Designing a minibinder against a bacterial AraC-like DNA-binding protein

The target, an AraC-like DNA-binding protein: MEWLKQLNTAVNYIEEHLTDTIDMEKMAQIAHCSVFHFQRMFSYLAEVPLSEYIRRRKMTRAAFDLQNGNEKVIDIALKYGYESPTAFNRAFQSVHGIAPSIAKQSGIILKAFPPICFQ

The starting design, a 67-residue minibinder: SKLEEIIEKVNEAIEDLEKGDPKAEDKLWDLGEELNKVRRELKDEDEKKRAFAWLLKVLEYLLYAQQ

Here is the predicted structure of the unmutated complex.
């Protein structure tokens, strides 16, 4: 189905822009629908709202960056579009259950929320 | 089954859409929601895949109708 390929391309667009601004109109254009209809269809297919999916993806990649690099928490927060370390810390703890500073420590294992590909 | 009942209604709504019925899009959106609920409740993997395939078909018709 050609439409399913376009949907997956839109999801790939989201993945490519987790560290900058996700243009919702561009995302929806890739899927040949409105933003409203894309969000509705996404929630049916993914069984999670689009905003929560994006948040989980950002926090998963942020955890990888924390554990595999030397970036400061504040720099990673900015990288994923969080205006403050406080907002980032809340989102990170909501997804991973521990603070970002704890997640940096050796031997900490976090659940990954992988990118969705619709089959 | 409940899935077969929904599928029958989907086929009727697709026919209504092709005839220009102004209510057909809303019917298909409602049936898409029903398909998603049934898919989540189903336990048999083959039936879940079938419900998913019909959900994709409904969404494809809805997107095509807007062009």
């Amino acid at each position: 189905m050609e439409w399913l390929k376009q949907l997956n391309t839109a999801v790939n667009y989201i993945e490519e822009h987790l560290t900058d601004t996700i243009d919702m109109e561009k995302m929806a254009q890739i899927a040949h629908c409105s933003v409203f209809h894309f969000q509705r269809m996404f929630s049916y297919l993914a069984e999670v709202p689009l905003s929560e999916y994006i948040r989980r993806r950002k926090m998963t990649r942020a955890a990888f960056d924390l554990q595999n690099g030397n970036e400061k928490v504040i720099d990673i927060a900015l990288k994923y579009g969080y205006e403050s370390p406080t907002a980032f810390n809340r989102a990170f703890q909501s997804v991973h259950g521990i603070a970002p500073s704890i997640a940096k420590q050796s031997g900490i294992i976090l659940k990954a929320f992988p990118p969705i590909c619709f089959q | 089954s409940k899935l077969e009942e929904i599928i029958e209604k989907v086929n009727e709504a697709i026919e209504d859409l092709e005839k220009g019925d102004p209510k057909a899009e809303d019917k298909l959106w409602d049936l898409g929601e029903e398909l998603n609920k049934v898919r989540r409740e189903l336990k048999d993997e083959d039936e879940k895949k079938r419900a998913f395939a019909w959900l994709l078909k409904v969404l494809e018709y809805l997107l095509y109708a807007q062009q």

The site is mostly helical. The target presents hydrophobic side chains at W3, L4, L7, M41, Y44 and L45, along with the more polar H37 and R40, while its loops contribute M1, H32, C33, E47 and Q119. The binder meets this surface with helices 2 and 3. All structures here are modeled, so every effect on binding is a prediction rather than a measurement. Each trial is compared with the parent sequence, the best design up to that point.

Trial 1 is E60I, on helix 3, where the glutamate only grazes target M1. The variant is predicted to bind worse and is dropped. It has no reliable bound arrangement, and so marginal a contact does not explain the loss.

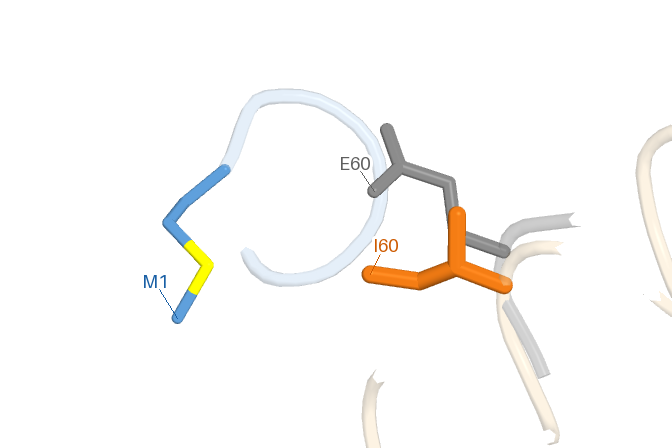
E60I beside target M1, with the old side chain gray, the new one orange and target residues blue. In every panel, a dashed line is a polar contact in that particular model; a bond that most other predictions lack is treated as absent in the text.

Trial 2, L56K, replaces a helix 3 leucine that rests against target W3 and L45. The mutation is expected to enhance affinity greatly and enters the parent sequence. Lysine gives up L45 but keeps W3 and forms a hydrogen bond to the backbone of target Q119. Its long hydrocarbon stem probably suits the tryptophan while carrying the amino group out to a polar partner.

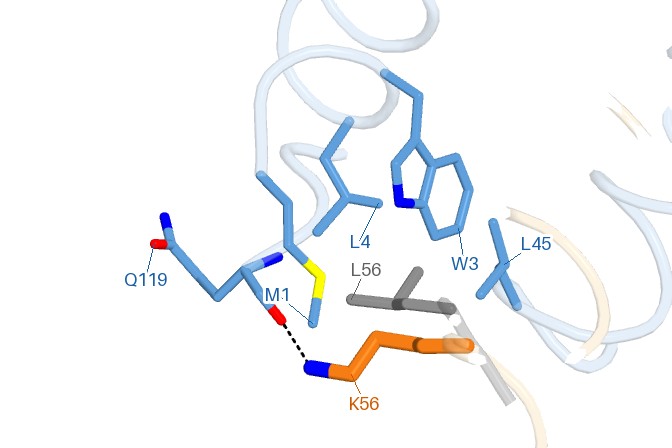
L56K with target M1, W3, L4, L45 and Q119.

In trial 3, R39W changes a helix 2 arginine that makes a salt bridge with target E47 and a hydrogen bond to the backbone of target Y44. Predicted binding is far worse, so arginine stays. The variant cannot be placed with confidence, plausibly because a bulky, neutral ring cannot reproduce those polar interactions.

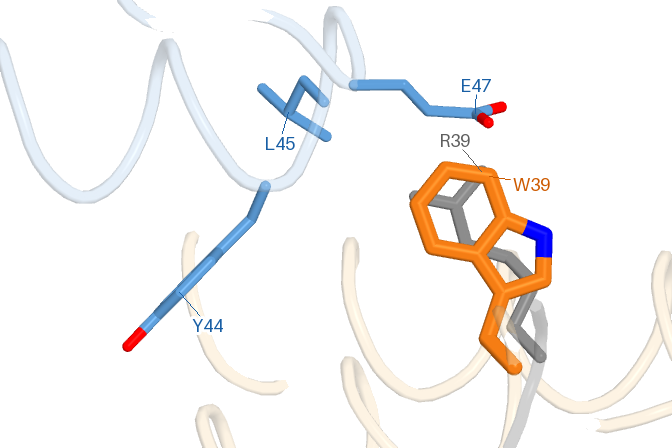
R39W with target Y44, L45 and E47.

Trial 4 makes N36D, one turn back on helix 2, where the asparagine lies against target Y44. Expected affinity is essentially unchanged, and the mutation is not kept. Aspartate still touches Y44, suggesting that its similar shape matters more than its added charge.

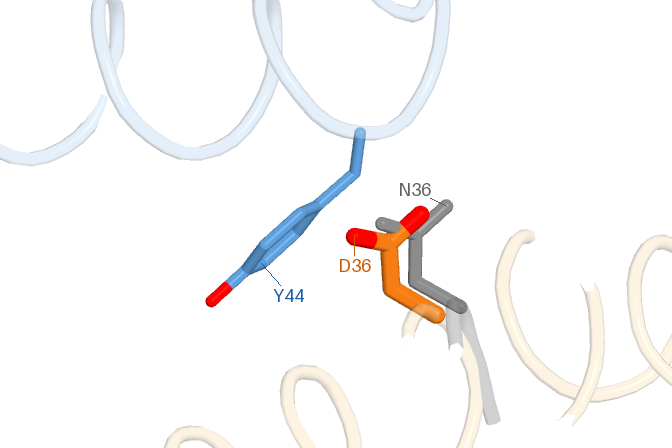
N36D beside target Y44.

Trial 5, K56Y, puts an aromatic ring in place of the lysine that spans target W3 and the Q119 backbone. This is expected to reduce affinity sharply, and lysine remains. Tyrosine touches target W3, L4, L45 and Q119 but lacks the hydrogen bond. Broader packing apparently does not make up for it.

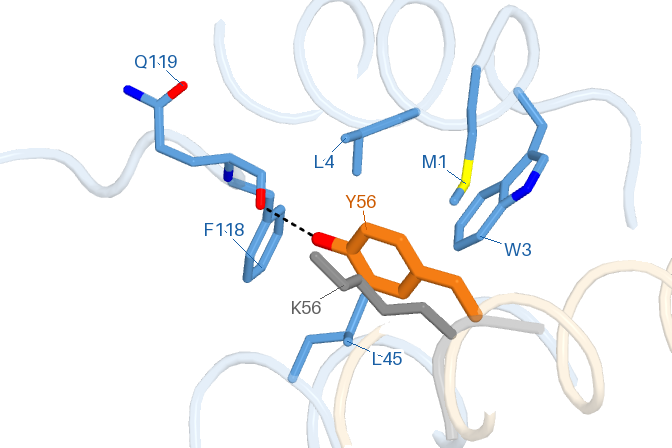
K56Y with target M1, W3, L4, L45, F118 and Q119.

Trial 6 is D46G, at a helix 3 position with no persistent target contact. The variant is predicted to bind about as well as the parent sequence, which stands. Glycine finds no lasting partner either, as befits a position outside the interface.

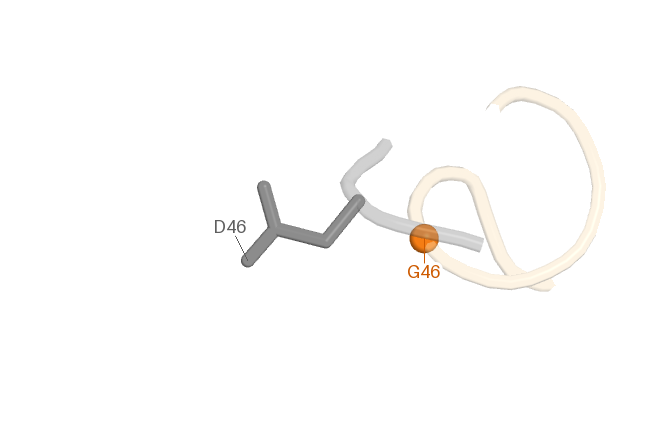
D46G, with no target residue near enough to draw.

With K56N, trial 7 offers a shorter polar side chain where lysine meets target W3 and Q119. It is predicted to bind much worse and is set aside. No dependable complex emerges, but asparagine is uncharged and may be too short to reach Q119, so polarity alone seems insufficient.

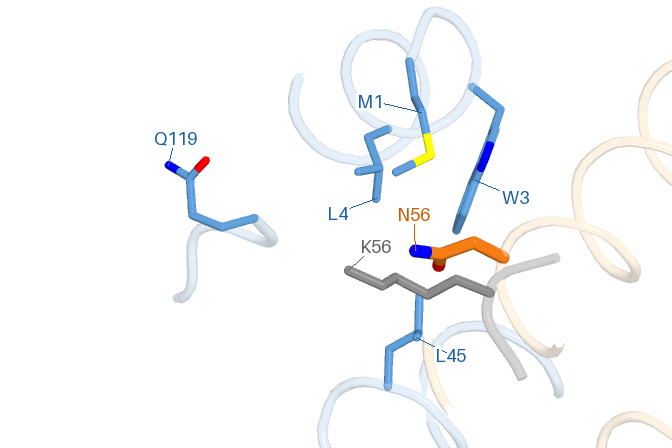
K56N with target M1, W3, L4, L45 and Q119.

Trial 8, N36V, swaps the asparagine against target Y44 for a small hydrophobic residue. The variant is predicted to bind far better and becomes the parent sequence. Valine contacts both Y44 and target E47. Nearby, the backbone of binder W29 gains a hydrogen bond to Y44 and binder R40 gains a salt bridge with E47. Binder R39 keeps its own salt bridge but loses its packing against E47 and its bond to the Y44 backbone. A nonpolar group probably suits the tyrosine ring better than asparagine or aspartate does, and the rearranged neighbors may also contribute.

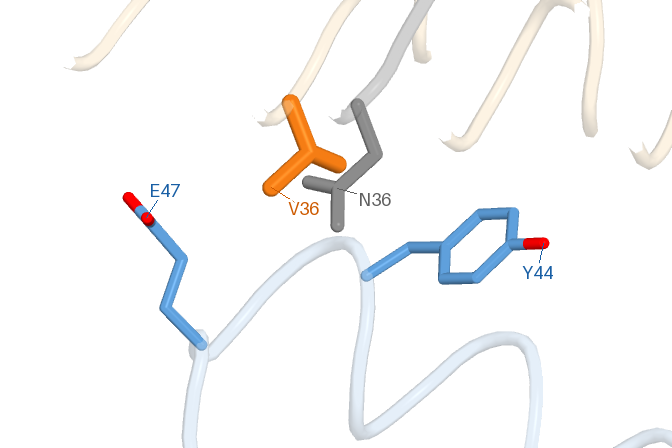
N36V with target Y44 and E47.

Trial 9, K56L, restores the starting leucine in this new background, removing the lysine that engages target W3 and Q119. The mutation is expected to reduce affinity and is not adopted. Leucine sits against target W3, L4 and L45, but its side chain cannot form a hydrogen bond, which again points to the Q119 link as lysine's advantage.

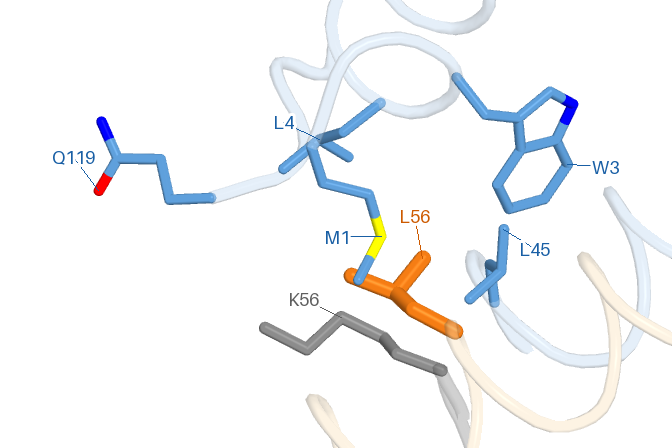
K56L with target M1, W3, L4, L45 and Q119.

In trial 10, F52D replaces a helix 3 phenylalanine that leans on target L45. Predicted binding is much worse, and phenylalanine is retained. The variant's placement is uncertain. The likely cost is a lost hydrophobic contact together with a charge set beside a leucine.

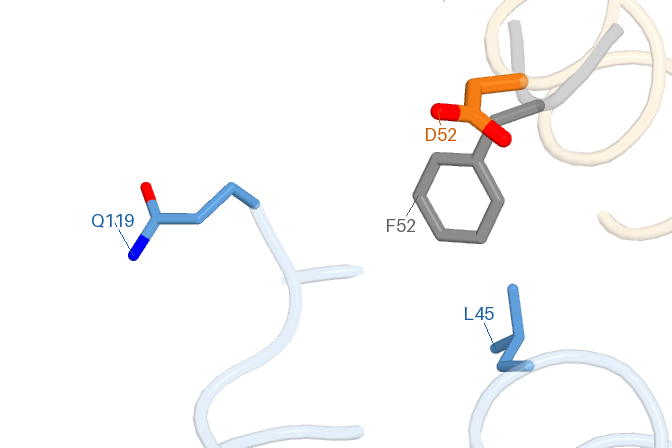
F52D overlaid on the parent sequence's pose, with target L45 and Q119.

Trial 11, L59V, shortens a helix 3 leucine nestled among target W3, M41 and L45. Expected affinity hardly moves, so leucine stays. Valine keeps those partners and adds target Y44. Binder E33 gains a salt bridge with target R40 and a hydrogen bond to Y44, and binder L63 reaches target L7, while binder V36 and R40 lose their interactions with target E47. These gains and losses may simply cancel.

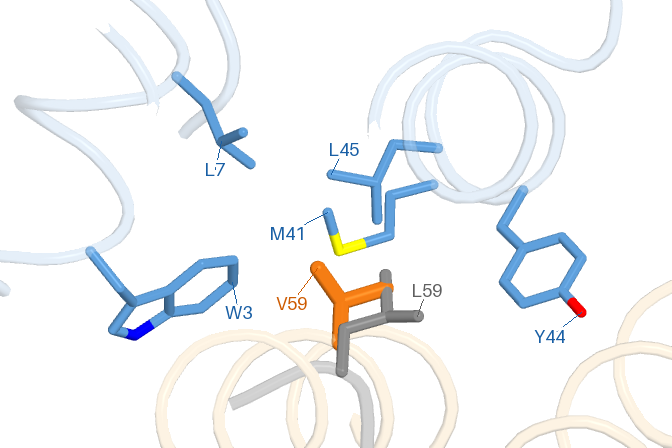
L59V with target W3, L7, M41, Y44 and L45.

Trial 12 is L59D, at the same leucine among target W3, M41 and L45. It is expected to reduce affinity severely and is discarded. No convincing binding mode is found. Since valine is tolerated, the problem is probably burial of a carboxylate rather than a smaller side chain.

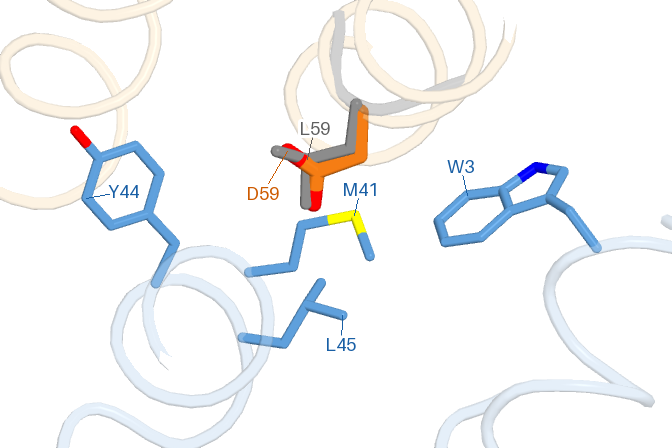
L59D overlaid on the parent sequence's pose, with target W3, M41, Y44 and L45.

Trial 13, W29E, alters the helix 2 tryptophan that lies across target H37, R40, M41 and Y44, its backbone bonded to Y44. The variant is predicted to bind far worse and is not kept. Glutamate makes only a salt bridge with target R40. Binder E33 and L59 pick up Y44, while binder L63 loses target C33. An ion pair seems a poor trade for the broad indole surface.

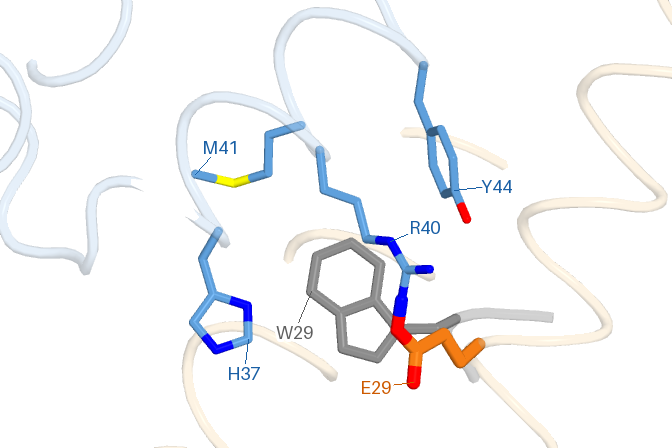
W29E with target H37, R40, M41 and Y44.

Trial 14, W29L, puts an aliphatic side chain where that tryptophan covers target H37, R40, M41 and Y44. This too is expected to reduce affinity greatly, and tryptophan remains. The backbone bond to Y44 survives, but leucine packs only against target R40. Again binder L59 gains Y44 and binder L63 loses target C33. Hydrophobicity is apparently not enough without the ring's size and shape.

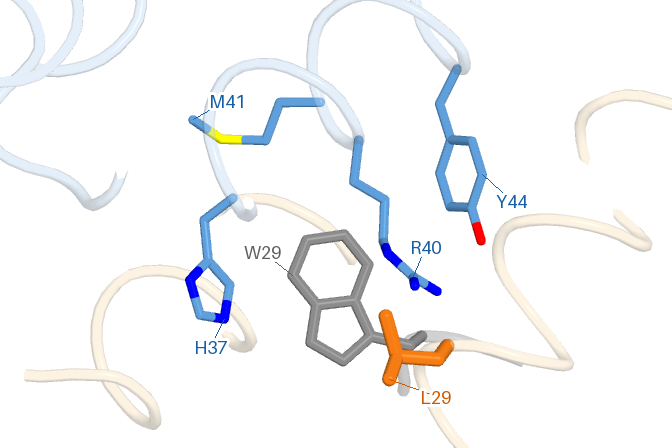
W29L with target H37, R40, M41 and Y44.

In trial 15, L63Y enlarges a helix 3 leucine that touches target W3 and C33. The variant is predicted to bind better and becomes the parent sequence. Tyrosine contacts target W3, H32 and M41 and forms a hydrogen bond to the backbone of target A31. Binder Y64 now meets W3, and binder L59 exchanges M41 for target Y44. The gain plausibly comes from a ring that packs while delivering a hydroxyl to the backbone.

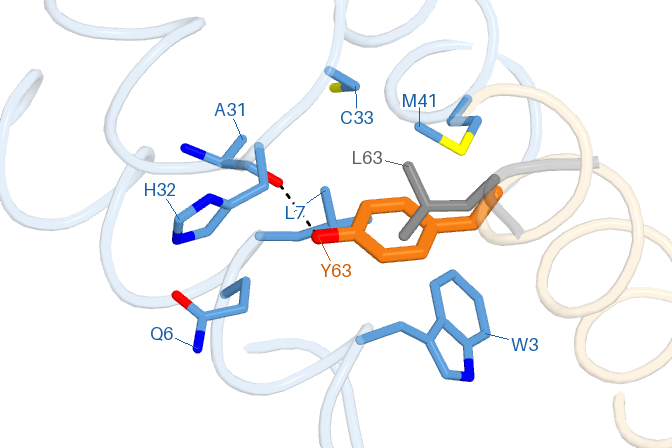
L63Y with target W3, Q6, L7, A31, H32, C33 and M41.

Trial 16, Q66N, shortens a helix 3 glutamine that both touches target H37 and forms a hydrogen bond with it. Predicted binding is about the same, and glutamine is kept. Asparagine holds the contact without the bond, suggesting that this bond adds little.

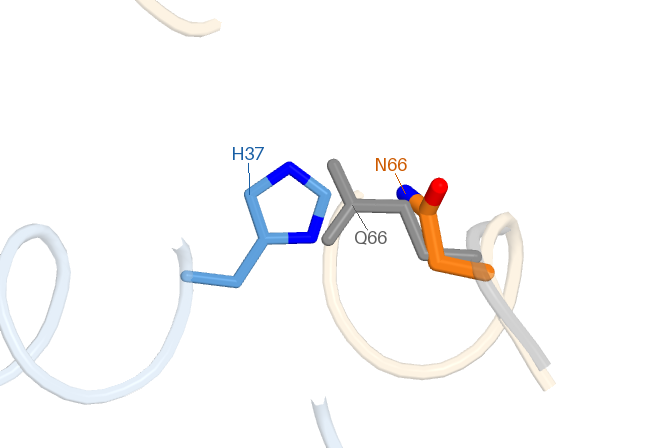
Q66N beside target H37.

The best design of the series carries N36V/L56K/L63Y and is predicted to bind far better than the start, with a confidently modeled interface.

Its sequence: SKLEEIIEKVNEAIEDLEKGDPKAEDKLWDLGEELVKVRRELKDEDEKKRAFAWLKKVLEYLYYAQQ

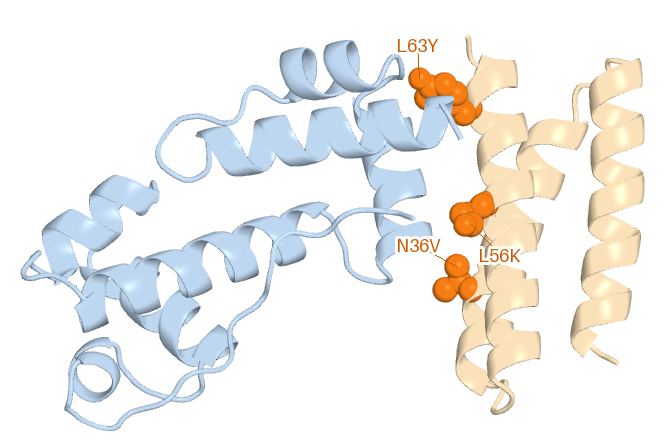
The final complex, with the target pale blue, the binder pale orange and the side chains changed by N36V/L56K/L63Y as orange spheres.

Against this target, the predictions favor a hydrophobic center with well-placed polar groups around it. On binder helix 2, that means tryptophan at 29 across target H37, R40, M41 and Y44, a small nonpolar residue at 36 against Y44, and arginine at 39 paired with target E47. On helix 3, they favor phenylalanine at 52 against target L45, leucine or valine at 59, lysine at 56 reaching the target backbone at Q119, and tyrosine at 63 reaching it at A31. Binder positions 46 and 66 appear indifferent to the mutations tried. The predictions argue against acidic residues at binder positions 29, 52 and 59, leucine at 29, tryptophan at 39, isoleucine at 60, and trading the lysine at 56 for either more packing or a shorter polar group.